Antibody Fv variants against an actinomycete YlxR family protein

The target is a YlxR family protein from Actinomycetes.

Target sequence: MRTCVGCRHRTSNSELLRVVAESGPSGSVAVPDPGRRRRGRGAWVHPDPKCLRRAERRRAFPRALRVAGPVDTSVVQEHLSGRSSGQGAHVMTDAGSVPRQASEGKQVDPS

Starting antibody Fv, heavy chain (H:) and light chain (L:), each numbered sequentially from its first residue: VH: QVQLVQSGAEVKKPGASVKVSCKASGYISSQSDFVWVRQAPGQGLEWMGDLSWFWGSAFYSENFKGRVTMTRDTSTSTVYMELSSLRSEDTAVYYCARPSTSYASDVHWGQGTLVTVSS VL: DIQMTQSPSSLSASVGDRVTITCQASQDIDGYLSWYQQKPGKAPKLLIYYADTLADGVPSRFSGSGSGQDYTLTISSLQPEDFATYYCLQTDSDTSTFGQGTKLEIK

Predicted structure:
């Protein structure tokens, strides 16, 4: 059982994405660890845009990852965006007018 | 280096809608949130909601839920706040702000947009 | 929405005074509280975030403290430019909430 740093609900590890800190050019970067093989302290978040937004708003990742200073979450955002595109159903049902991921740029962006 | 430039003042009648724009200059991190705050004359600050730049979705104050819609246009680096069913109590200065993208020690504010609702 | 109650609503003080302003949240907000300064006709300016961390460019005479539901902004030696209205803001929940403000006036 782990706590999601977004919604603060305790749930099964199998329902959460593990995230670790790594060093980047501009400071710490949160890196998704879906295989759970990366070393170091982990933070756990539902693989859900709403929970990631909650964690970002309250700045939960630096606290959970025990790092000083800002944590760049853009890699986690892109991981969830790709996962949401591949799995669609989870994102589609929650907030009504969630941006249309199937039609938003993915169909016409070969680059 | 970041600037937020808002659309100009507006005068509206009760029942109308207003859509305020906020154009950002410079780099916009995917982690950016854009916050809308208003202040009626002689009153305190009121949080209206915030919009995720990456997701395009918003959290809204319960006091405005149903009347406020926040959107963004990534091609023009612009965020919008639309308030519908205007009342005289909605007369205020409306600010957009970009609070830190996670942990910047700074908040960048637009210049404010006066919306006057009168008969 | 989480309610934020500031005290006092207004206060008069002299240059050089030590000033404290408090905010009480209706529930535990786990330190997710910011303090803002606003002068007439101007946009607000961030002073403190995470309850106790000074924003860039803010003089060290400003400090913040607190945890749980109770938070304090302190100005250790008031300067002429500090006469303004001060607001706390909680960012713990999906909705954020300002306190009602504290007007600090010159005595």
């Amino acid at each position: 059982m782990r706590t999601c740093v977004g919604c603060r609900h305790r749930t099964s590890n199998s329902e959460l994405l593990r995230v670790v800190a790594e060093s980047g050019p501009s400071g710490s970067v949160a890196v998704p660890d879906p295989g759970r093989r990366r070393r170091g302290r982990g933070a756990w978040v539902h693989p859900d845009p709403k929970c990631l937004r909650r964690a970002e708003r309250r700045r939960a990742f630096p606290r959970a990852l025990r790092v000083a200073g800002p944590v760049d979450t853009s890699v986690v955002q892109e991981h969830l965006s790709g996962r949401s595109s591949g799995q669609g159903a989870h994102v589609m049902t929650d907030a009504g007018s969630v941006p249309r991921q199937a039609s938003e740029g993915k169909q016409v962006d070969p680059s | 280096q970041v600037q937020l430039v808002q659309s100009g003042a507006e005068v509206k009648k009760p029942g109308a809608s207003v859509k305020v724009s906020c154009k950002a200059s410079g780099y916009i991190s995917s982690q950016s949130d854009f916050v809308w705050v208003r202040q009626a004359p002689g009153q305190g600050l009121e949080w209206m909601g915030d919009l995720s730049w990456f997701w395009g979705s918003a959290f809204y104050s319960e006091n405005f839920k149903g009347r406020v819609t926040m959107t963004r246009d990534t091609s023009t680096s612009t965020v919008y706040m639309e308030l519908s069913s205007l009342r005289s109590e909605d007369t205020a200065v409306y600010y957009c702000a970009r609070p830190s993208t996670s942990y910047a020690s700074d908040v960048h504010w637009g210049q404010g947009t006066l919306v006057t609702v009168s008969s | 929405d989480i309610q934020m109650t500031q005290s006092p609503s207004s206060l008069s003080a002299s240059v050089g005074d030590r000033v404290t302003i408090t905010c009480q949240a209706s529930q535990d907000i786990d330190g997710y509280l910011s303090w803002y300064q606003q002068k007439p006709g101007k946009a607000p300016k961030l002073l403190i975030y995470y309850a106790d961390t000074l924003a860039d460019g803010v003089p060290s005479r400003f400090s913040g403290s607190g945890s749980g539901q109770d938070y304090t902004l302190t100005i250790s030696s008031l300067q002429p430019e500090d006469f303004a209205t001060y607001y706390c803001l909680q960012t713990d929940s999906d909705t954020s909430t300002f306190g009602q403000g504290t007007k600090l006036e010159i005595k």

Every structure and every binding outcome below is a computed prediction; nothing here has been measured.

1. Would the H:F54→T/H:S102→Y variant, changed in CDR-H2 and CDR-H3, outcompete the template, meaning the best design so far? No, plausibly it would lose by a wide margin, so the template stays. In the template, H:F54 lies against the target's Q77 and S81, while H:S102 makes only slight contact with E56, R59 and V71. The model cannot place either new side chain with confidence, so there are no new contacts to read. One inference is that threonine, small and without a ring, fills the space by Q77 and S81 poorly. The bulkier tyrosine may share the blame, and this pair cannot separate them.

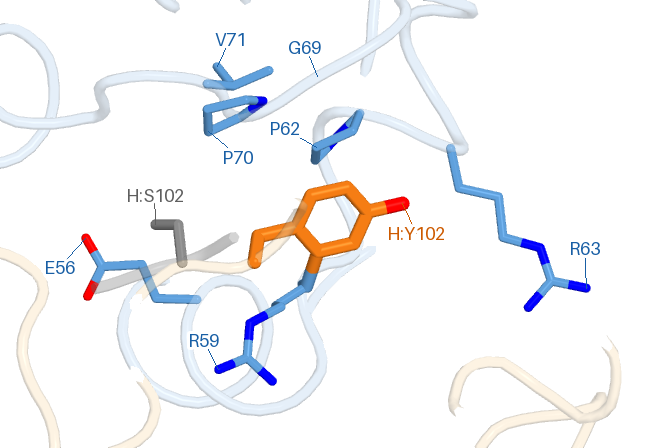
H:S102→Y, with the old side chain in gray, the new one in orange and the target's residues, among them E56, R59 and P70, in blue. These views use one predicted model apiece and draw its polar contacts as dashes; a bond that most other predictions lack is treated as absent in the text.

2. Say whether H:D50→F/H:W55→Y, both in CDR-H2, hurts or helps the binder's binding to the target. It is predicted to hurt, and badly; the template is kept. H:D50 forms salt bridges with the target's R53 and R57, and H:W55 covers P49, R53, L80 and S81. Again the variant has no reliable placement. The likelier reason, by inference, is that phenylalanine can neither pair with an arginine's charge nor hydrogen-bond to it. Tyrosine is at least still aromatic, though smaller than tryptophan, but its share of the loss is unknown.

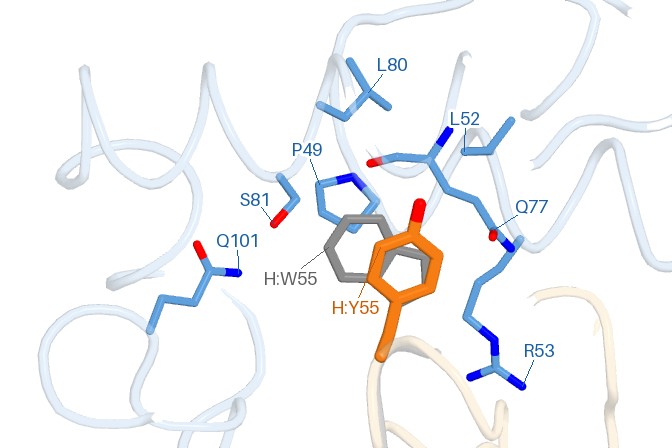
H:W55→Y, the variant laid onto the template's pose, with the target's P49, R53, Q77, L80 and S81 among the residues drawn.

3. Kindly let me know what you would expect L:D92→S, a single change in CDR-L3, to do to the strength of binding, if anything. Probably strengthen it, so this variant becomes the template. The result is surprising on paper. L:D92 forms salt bridges with the target's R8 and R58, and serine, having no charge, gives both up. What survives is the hydrogen bond from the residue's backbone to R58, which does not depend on the side chain. The contacts do not explain the gain; they suggest only that the acid's charge is not needed here.

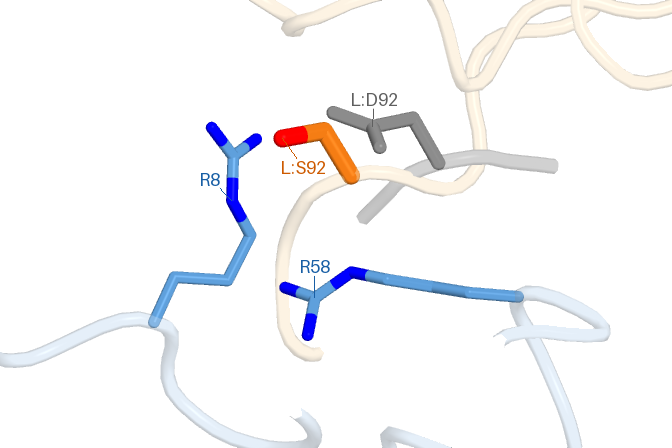
L:D92→S beside the target's R8 and R58.

4. Would the H:F54→Y/H:A58→Y variant, with two new tyrosines in CDR-H2, outcompete the template? No, plausibly it would lose, and the template stands. H:Y54 keeps the old contact with the target's Q77 and S81 and adds a hydrogen bond to S81. H:Y58, like the alanine before it, only grazes R53. Elsewhere H:D33 gains a salt bridge with R53, but H:W55 loses its contact with R53 and H:Y103 its contact with R59. An inference is that the added bulk disturbs neighbors that were already well placed. Which tyrosine does so is not shown.

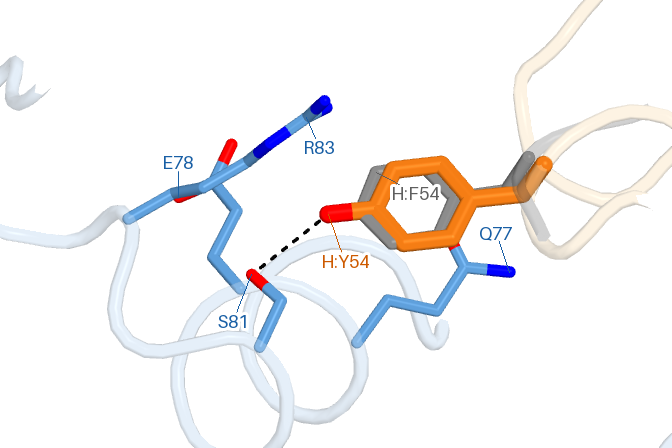
H:F54→Y, with the target's Q77, E78, S81 and R83.

5. Say whether L:I29→D/L:T91→V, in CDR-L1 and CDR-L3, hurts or helps the binder's binding to the target. It is predicted to help, by a large step, and the variant is carried forward as the template. L:I29 has no steady contact with the target; L:D29 sits in light contact with R8 and R58. L:T91 only brushes R57 and R58, whereas L:V91 rests firmly against R57. The binder also settles into a somewhat different pose, in which L:D30 gains a salt bridge and a backbone hydrogen bond to R58, and H:F59 reaches R54. A fair inference is that a negative charge suits a surface this rich in arginine. Still, the two changes came together, and neither can claim the gain.

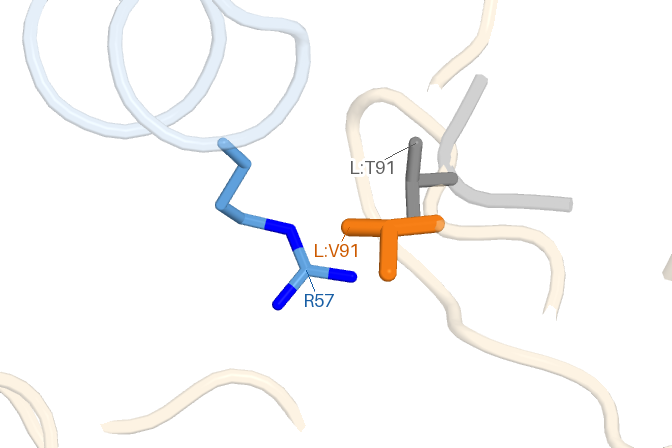
L:T91→V beside the target's R57.

6. Kindly let me know what you would expect L:Y32→D/L:D94→W, in CDR-L1 and CDR-L3, to do to the strength of binding, if anything. Probably weaken it; the template remains. L:Y32 lies along the target's R58 and R59 and hydrogen-bonds to R59. L:D32 stays close to both and exchanges that hydrogen bond for a salt bridge with R59. At the other site, L:D94 has a salt bridge with R54, and L:W94 can only lie against it. The pose moves as well. The inference is that a new charge pair at 32 does not make up for losing tyrosine's ring there, the pair at 94, or both.

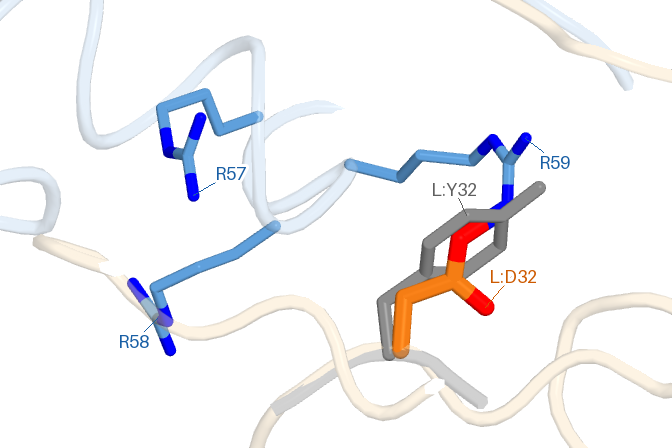
L:Y32→D, the old binder laid onto the new pose, with the target's R57, R58 and R59.

7. Would the H:Y103→R/L:Y32→F variant, in CDR-H3 and CDR-L1, outcompete the template? Plausibly not; they look evenly matched, and the template is unchanged. H:Y103 touches the target's P70 with its side chain and hydrogen-bonds to R59 through its backbone; H:R103 has no steady contact at all. L:F32 gives up tyrosine's hydrogen bond to R59 but still lies against R58 and R59. The pose shifts a little. By inference, the ring at L:32 matters more than its hydroxyl, and the contacts of H:Y103 are worth little.

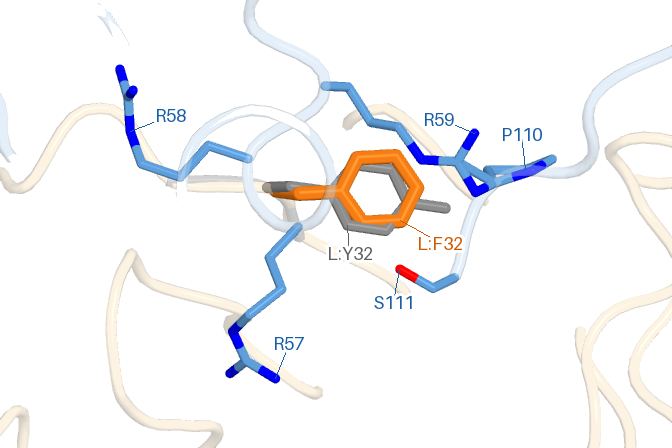
L:Y32→F, the old binder laid onto the new pose, with the target's R57, R58 and R59 among the residues drawn.

8. Say whether H:S105→Y, a single change in CDR-H3, hurts or helps the binder's binding to the target. Neither, by prediction, so the template stays as it is. H:S105 has no steady contact with the target, while H:Y105 lies against R59 and P70. That looks like a gain until H:Y103 is considered, since it loses its own contact with P70 as the pose shifts. The inference is that one tyrosine largely takes the other's place, with little net benefit.

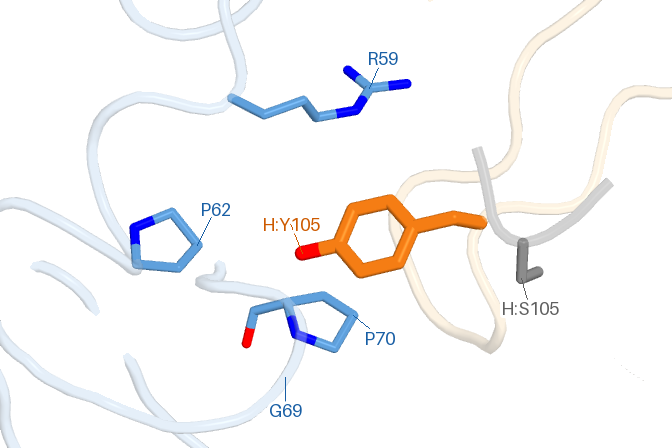
H:S105→Y, with the target's R59, P62, G69 and P70.

9. Kindly let me know what you would expect H:Y103→R/L:V91→T, in CDR-H3 and CDR-L3, to do to the strength of binding, if anything. Probably nothing; the template holds. H:R103 keeps only a faint contact with the target's P70 and loses the backbone hydrogen bond to R59. L:T91 rests against R57 just as L:V91 does, although the pose shifts. Valine and threonine are similar in size, which may be why the exchange costs so little here.

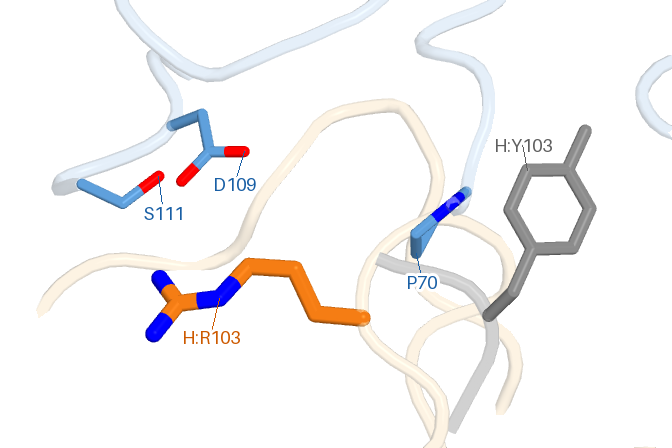
H:Y103→R, the old binder laid onto the new pose, with the target's P70, D109 and S111.

10. Would the H:F59→L/L:D30→S variant, in CDR-H2 and CDR-L1, outcompete the template? No, plausibly it would lose, and it is not carried forward. H:F59 spans the target's K50, R53, R54 and R57; H:L59 reaches only R57. L:D30 has salt bridges with R58 and R63, and L:S30 has none, though it hydrogen-bonds to R8 and, through its backbone, to R58 and R63. In the shifted pose H:W55 also loses R53, and L:S93 its hydrogen bond to the backbone of G6. Losing a broad aromatic contact and an acid's charge would each plausibly cost binding, but the pair does not say which costs more.

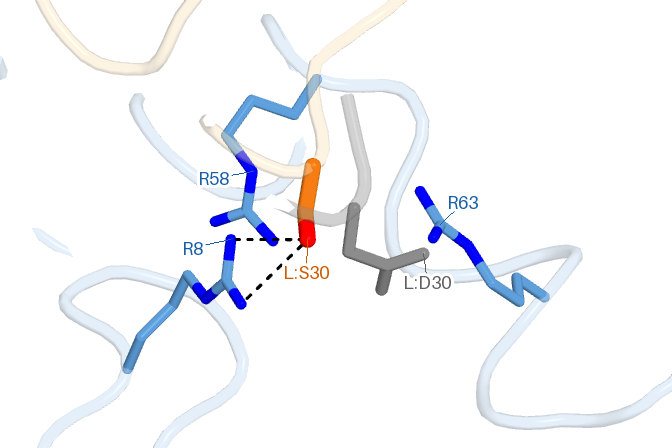
L:D30→S, with the target's R8, R58 and R63.

11. Say whether H:S102→A, a single change in CDR-H3, hurts or helps the binder's binding to the target. Neither, as far as the prediction can tell, and the template is retained. H:S102 makes slight contact with the target's R59 and P70, and H:A102 makes slight contact with P70 alone. Serine's hydroxyl forms no hydrogen bond to the target here, so by inference there is little to lose in removing it.

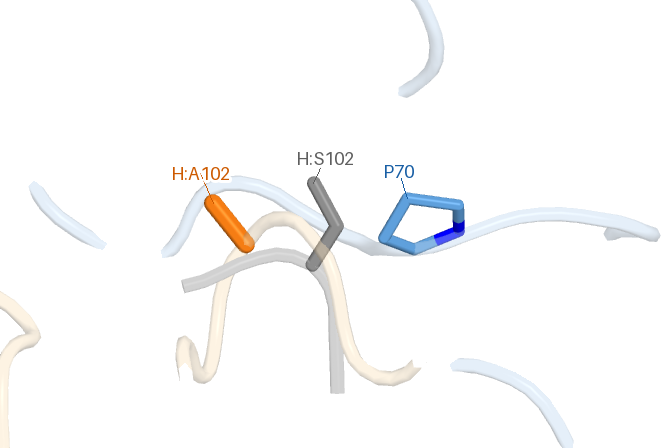
H:S102→A beside the target's P70.

12. Kindly let me know what you would expect H:W55→F/L:A51→T, in CDR-H2 and CDR-L2, to do to the strength of binding, if anything. Probably nothing; the template stays. H:W55 covers the target's P49, R53, Q77, L80 and S81. H:F55 keeps P49, R53 and Q77, adds L52, and lets go of L80 and S81. Position L:51 has no steady contact before or after. The pose shifts, and L:D30 loses its salt bridge and backbone hydrogen bond to R58, while L:Y32 loses R59 and L:D94 comes to rest against R54. That these losses cost nothing overall is not explained by the contacts, though phenylalanine does remain a large, flat, nonpolar side chain.

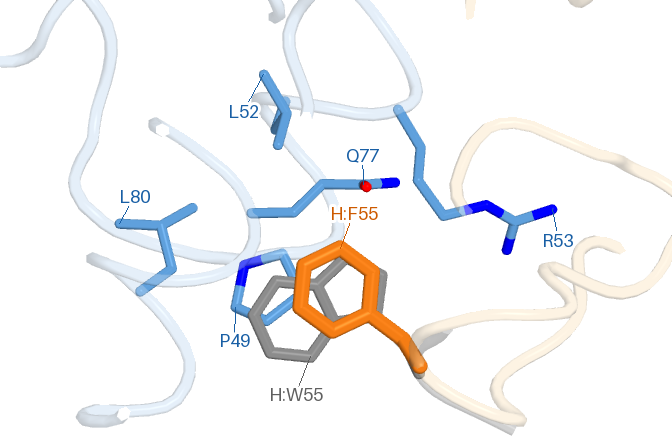
H:W55→F, the old binder laid onto the new pose, with the target's P49, L52, R53, Q77 and L80.

13. Would the H:D50→N/L:Y32→F variant, in CDR-H2 and CDR-L1, outcompete the template? Plausibly not; they look evenly matched, and the template is kept. H:D50 holds the target's R57 by a salt bridge, and H:N50 holds it by a hydrogen bond. L:F32 drops the hydrogen bond to R59 and keeps its place against R58 and R59. By inference, a polar side chain that can still bond to R57 is enough at H:50, even without the charge.

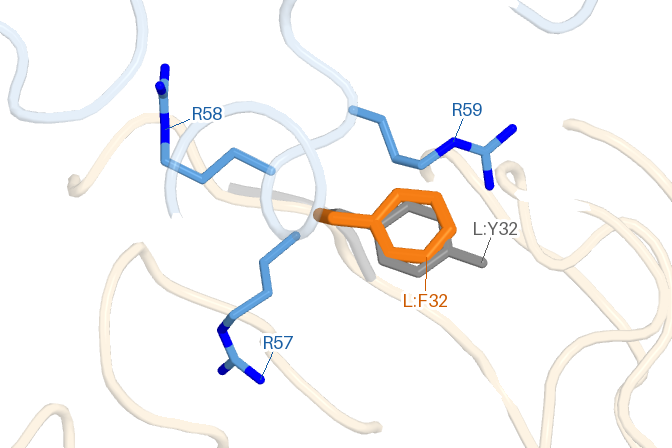
L:Y32→F, with the target's R57, R58 and R59.

14. Say whether H:Q31→N/H:W55→F, in CDR-H1 and CDR-H2, hurts or helps the binder's binding to the target. It is predicted to hurt, so the template is unchanged. H:Q31 lies against the target's D72 and T73 and hydrogen-bonds to the backbone of T73. H:N31 keeps only a hydrogen bond to T73. H:F55 makes the same contacts as in paragraph 12, where it came with a different partner and no loss was predicted. That comparison points toward H:31, where asparagine is shorter than glutamine, but no variant tests the change alone.

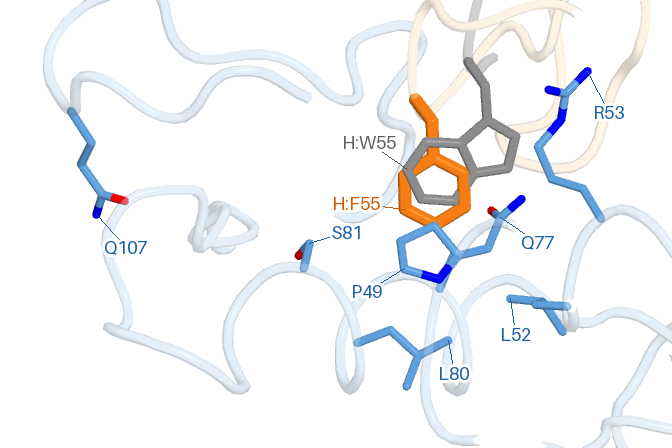
H:W55→F, with the target's P49, L52, R53, Q77, L80 and S81 among the residues drawn.

15. Kindly let me know what you would expect H:S102→A/H:A104→P, both in CDR-H3, to do to the strength of binding, if anything. Probably strengthen it, and this variant becomes the template. H:A104 only grazes the target's R59, while H:P104 sits squarely against P70. H:A102 adds little, with a slight contact to P70. The pose shifts, H:T101 gains contact with R59, and H:Y103 gives up P70. Since H:S102→A alone made no predicted difference on the same template, the gain likely needs H:A104→P, either by itself or together with the alanine. Proline's larger nonpolar surface beside another proline is a plausible reason.

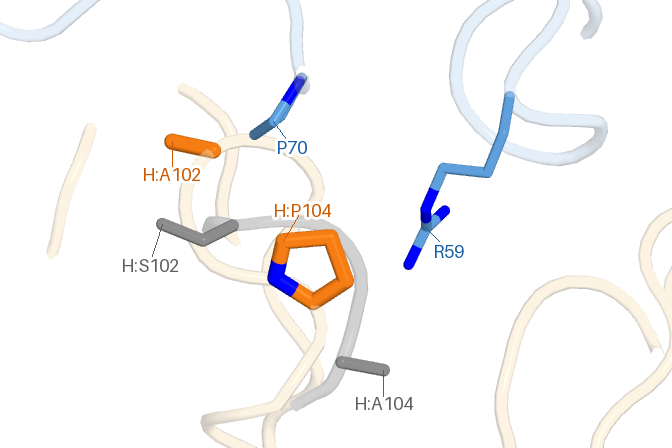
H:S102→A and H:A104→P, with the target's R59 and P70.

16. Would the H:Y103→R/L:Y32→F variant, the pair from paragraph 7 now placed on the new template, outcompete it? Plausibly not; they look evenly matched, and the template stays. H:Y103 now only skims the target's S26, and H:R103 has no steady contact. L:Y32 and L:F32 both lie against R58 and R59, and here the tyrosine has no hydrogen bond to lose. H:D50 gains a backbone hydrogen bond to R53. The inference is the same as before: the ring is what counts at L:32.

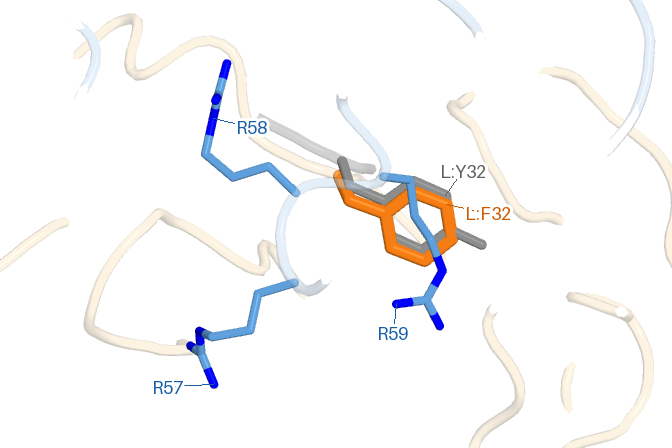
L:Y32→F on the newer template, with the target's R57, R58 and R59.

17. Say whether H:Y103→R, made alone in CDR-H3, hurts or helps the binder's binding to the target. Neither, by prediction, and the template is kept. The tyrosine's slight contact with the target's S26 disappears, and arginine puts nothing steady in its place. A side chain that contributes so little can plausibly be exchanged at little cost.

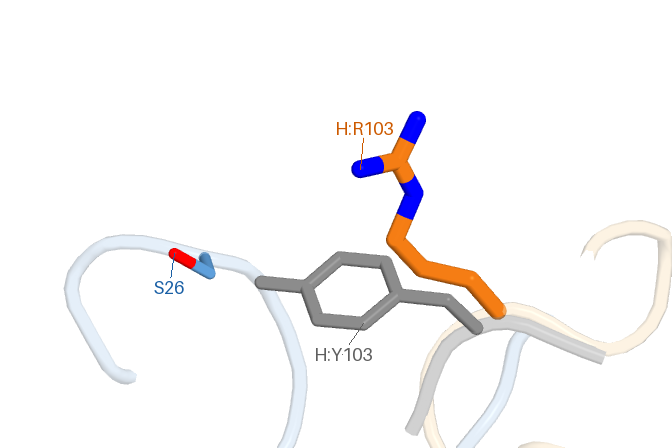
H:Y103→R beside the target's S26.

18. Kindly let me know what you would expect H:S30→G/L:D28→S, in CDR-H1 and CDR-L1, to do to the strength of binding, if anything. Probably weaken it, so the template stands. H:S30 hydrogen-bonds to the target's Q77 through both its side chain and its backbone; glycine has no side chain and keeps only the backbone bond. L:D28 makes slight contact with R8, and L:S28 makes none that is steady. Three other contacts go too: H:Q31's hydrogen bond to D72, H:T101's contact with R59, and L:D29's backbone hydrogen bond to R8. Losing serine's hydroxyl is a plausible cause, but the acid lost at L:28 may matter as well.

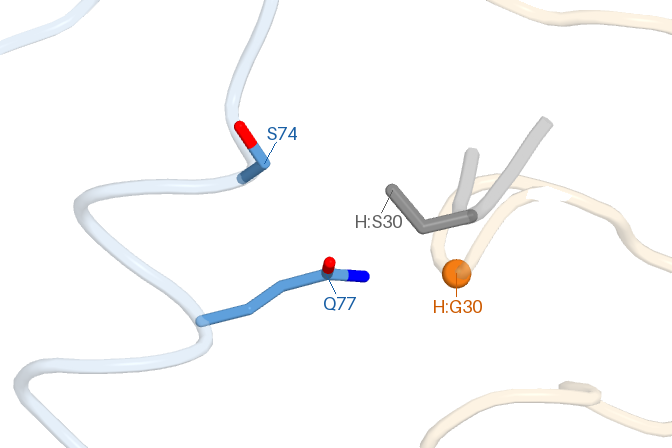
H:S30→G, with the target's S74 and Q77.

The best design overall is the variant from paragraph 15. It carries L:D92→S, L:I29→D, L:T91→V, H:S102→A and H:A104→P, and is predicted to bind far better than the starting Fv.

Best design, heavy and light chains: VH: QVQLVQSGAEVKKPGASVKVSCKASGYISSQSDFVWVRQAPGQGLEWMGDLSWFWGSAFYSENFKGRVTMTRDTSTSTVYMELSSLRSEDTAVYYCARPSTAYPSDVHWGQGTLVTVSS VL: DIQMTQSPSSLSASVGDRVTITCQASQDDDGYLSWYQQKPGKAPKLLIYYADTLADGVPSRFSGSGSGQDYTLTISSLQPEDFATYYCLQVSSDTSTFGQGTKLEIK

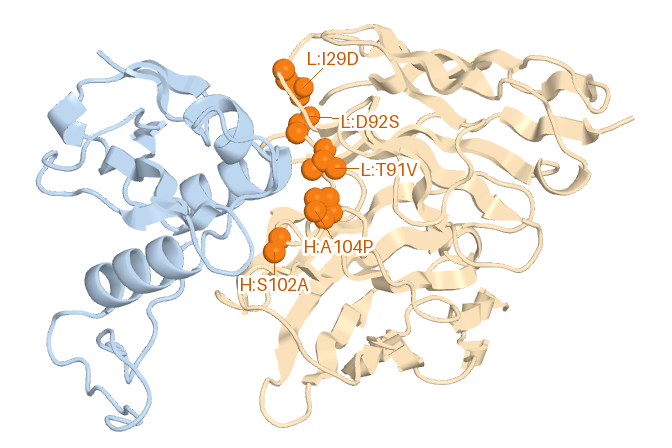
The whole final complex, with the target in pale blue, the binder in pale orange and the side chains that differ from the start shown as orange spheres.

What does this target want from a binder? Its site is crowded with arginines, and the predictions favor meeting them with acids and flat aromatic rings. On the light chain, L:D30 pairs with R58 and R63, and L:D94 with R54; variants that lost either acid fared worse, though always with a second change alongside. An acid at L:29 arrived with the largest gain, shared with valine at L:91, where threonine later looked just as good in a pair. Charge is not a universal answer, however: at L:92 serine is favored over aspartate. L:32 wants an aromatic ring, and phenylalanine serves as well as tyrosine in every pair tried.

On the heavy chain, H:50 wants a side chain that can bond to R57. Aspartate and asparagine both appear to serve, while phenylalanine belonged to a badly losing pair. H:F54, H:W55 and H:F59 form the broad nonpolar contact in CDR-H2. Threonine or tyrosine at 54 and leucine at 59 appeared only in losing pairs. At 55, phenylalanine held level in one pair and lost in another, so tryptophan is the safer choice. In CDR-H1, serine at 30 and glutamine at 31 are worth keeping for their hydrogen bonds to Q77 and T73, with the caution that neither was tested alone.

CDR-H3 is more forgiving. H:102 accepts alanine, H:103 accepts arginine and H:105 accepts tyrosine, all without predicted gain, while proline at H:104, against P70, is the change there that came with an improvement. What the predictions advise against is giving up the acids at L:30 and L:94, shrinking the CDR-H2 aromatics, or counting a new contact as a gain before checking what its neighbors have lost.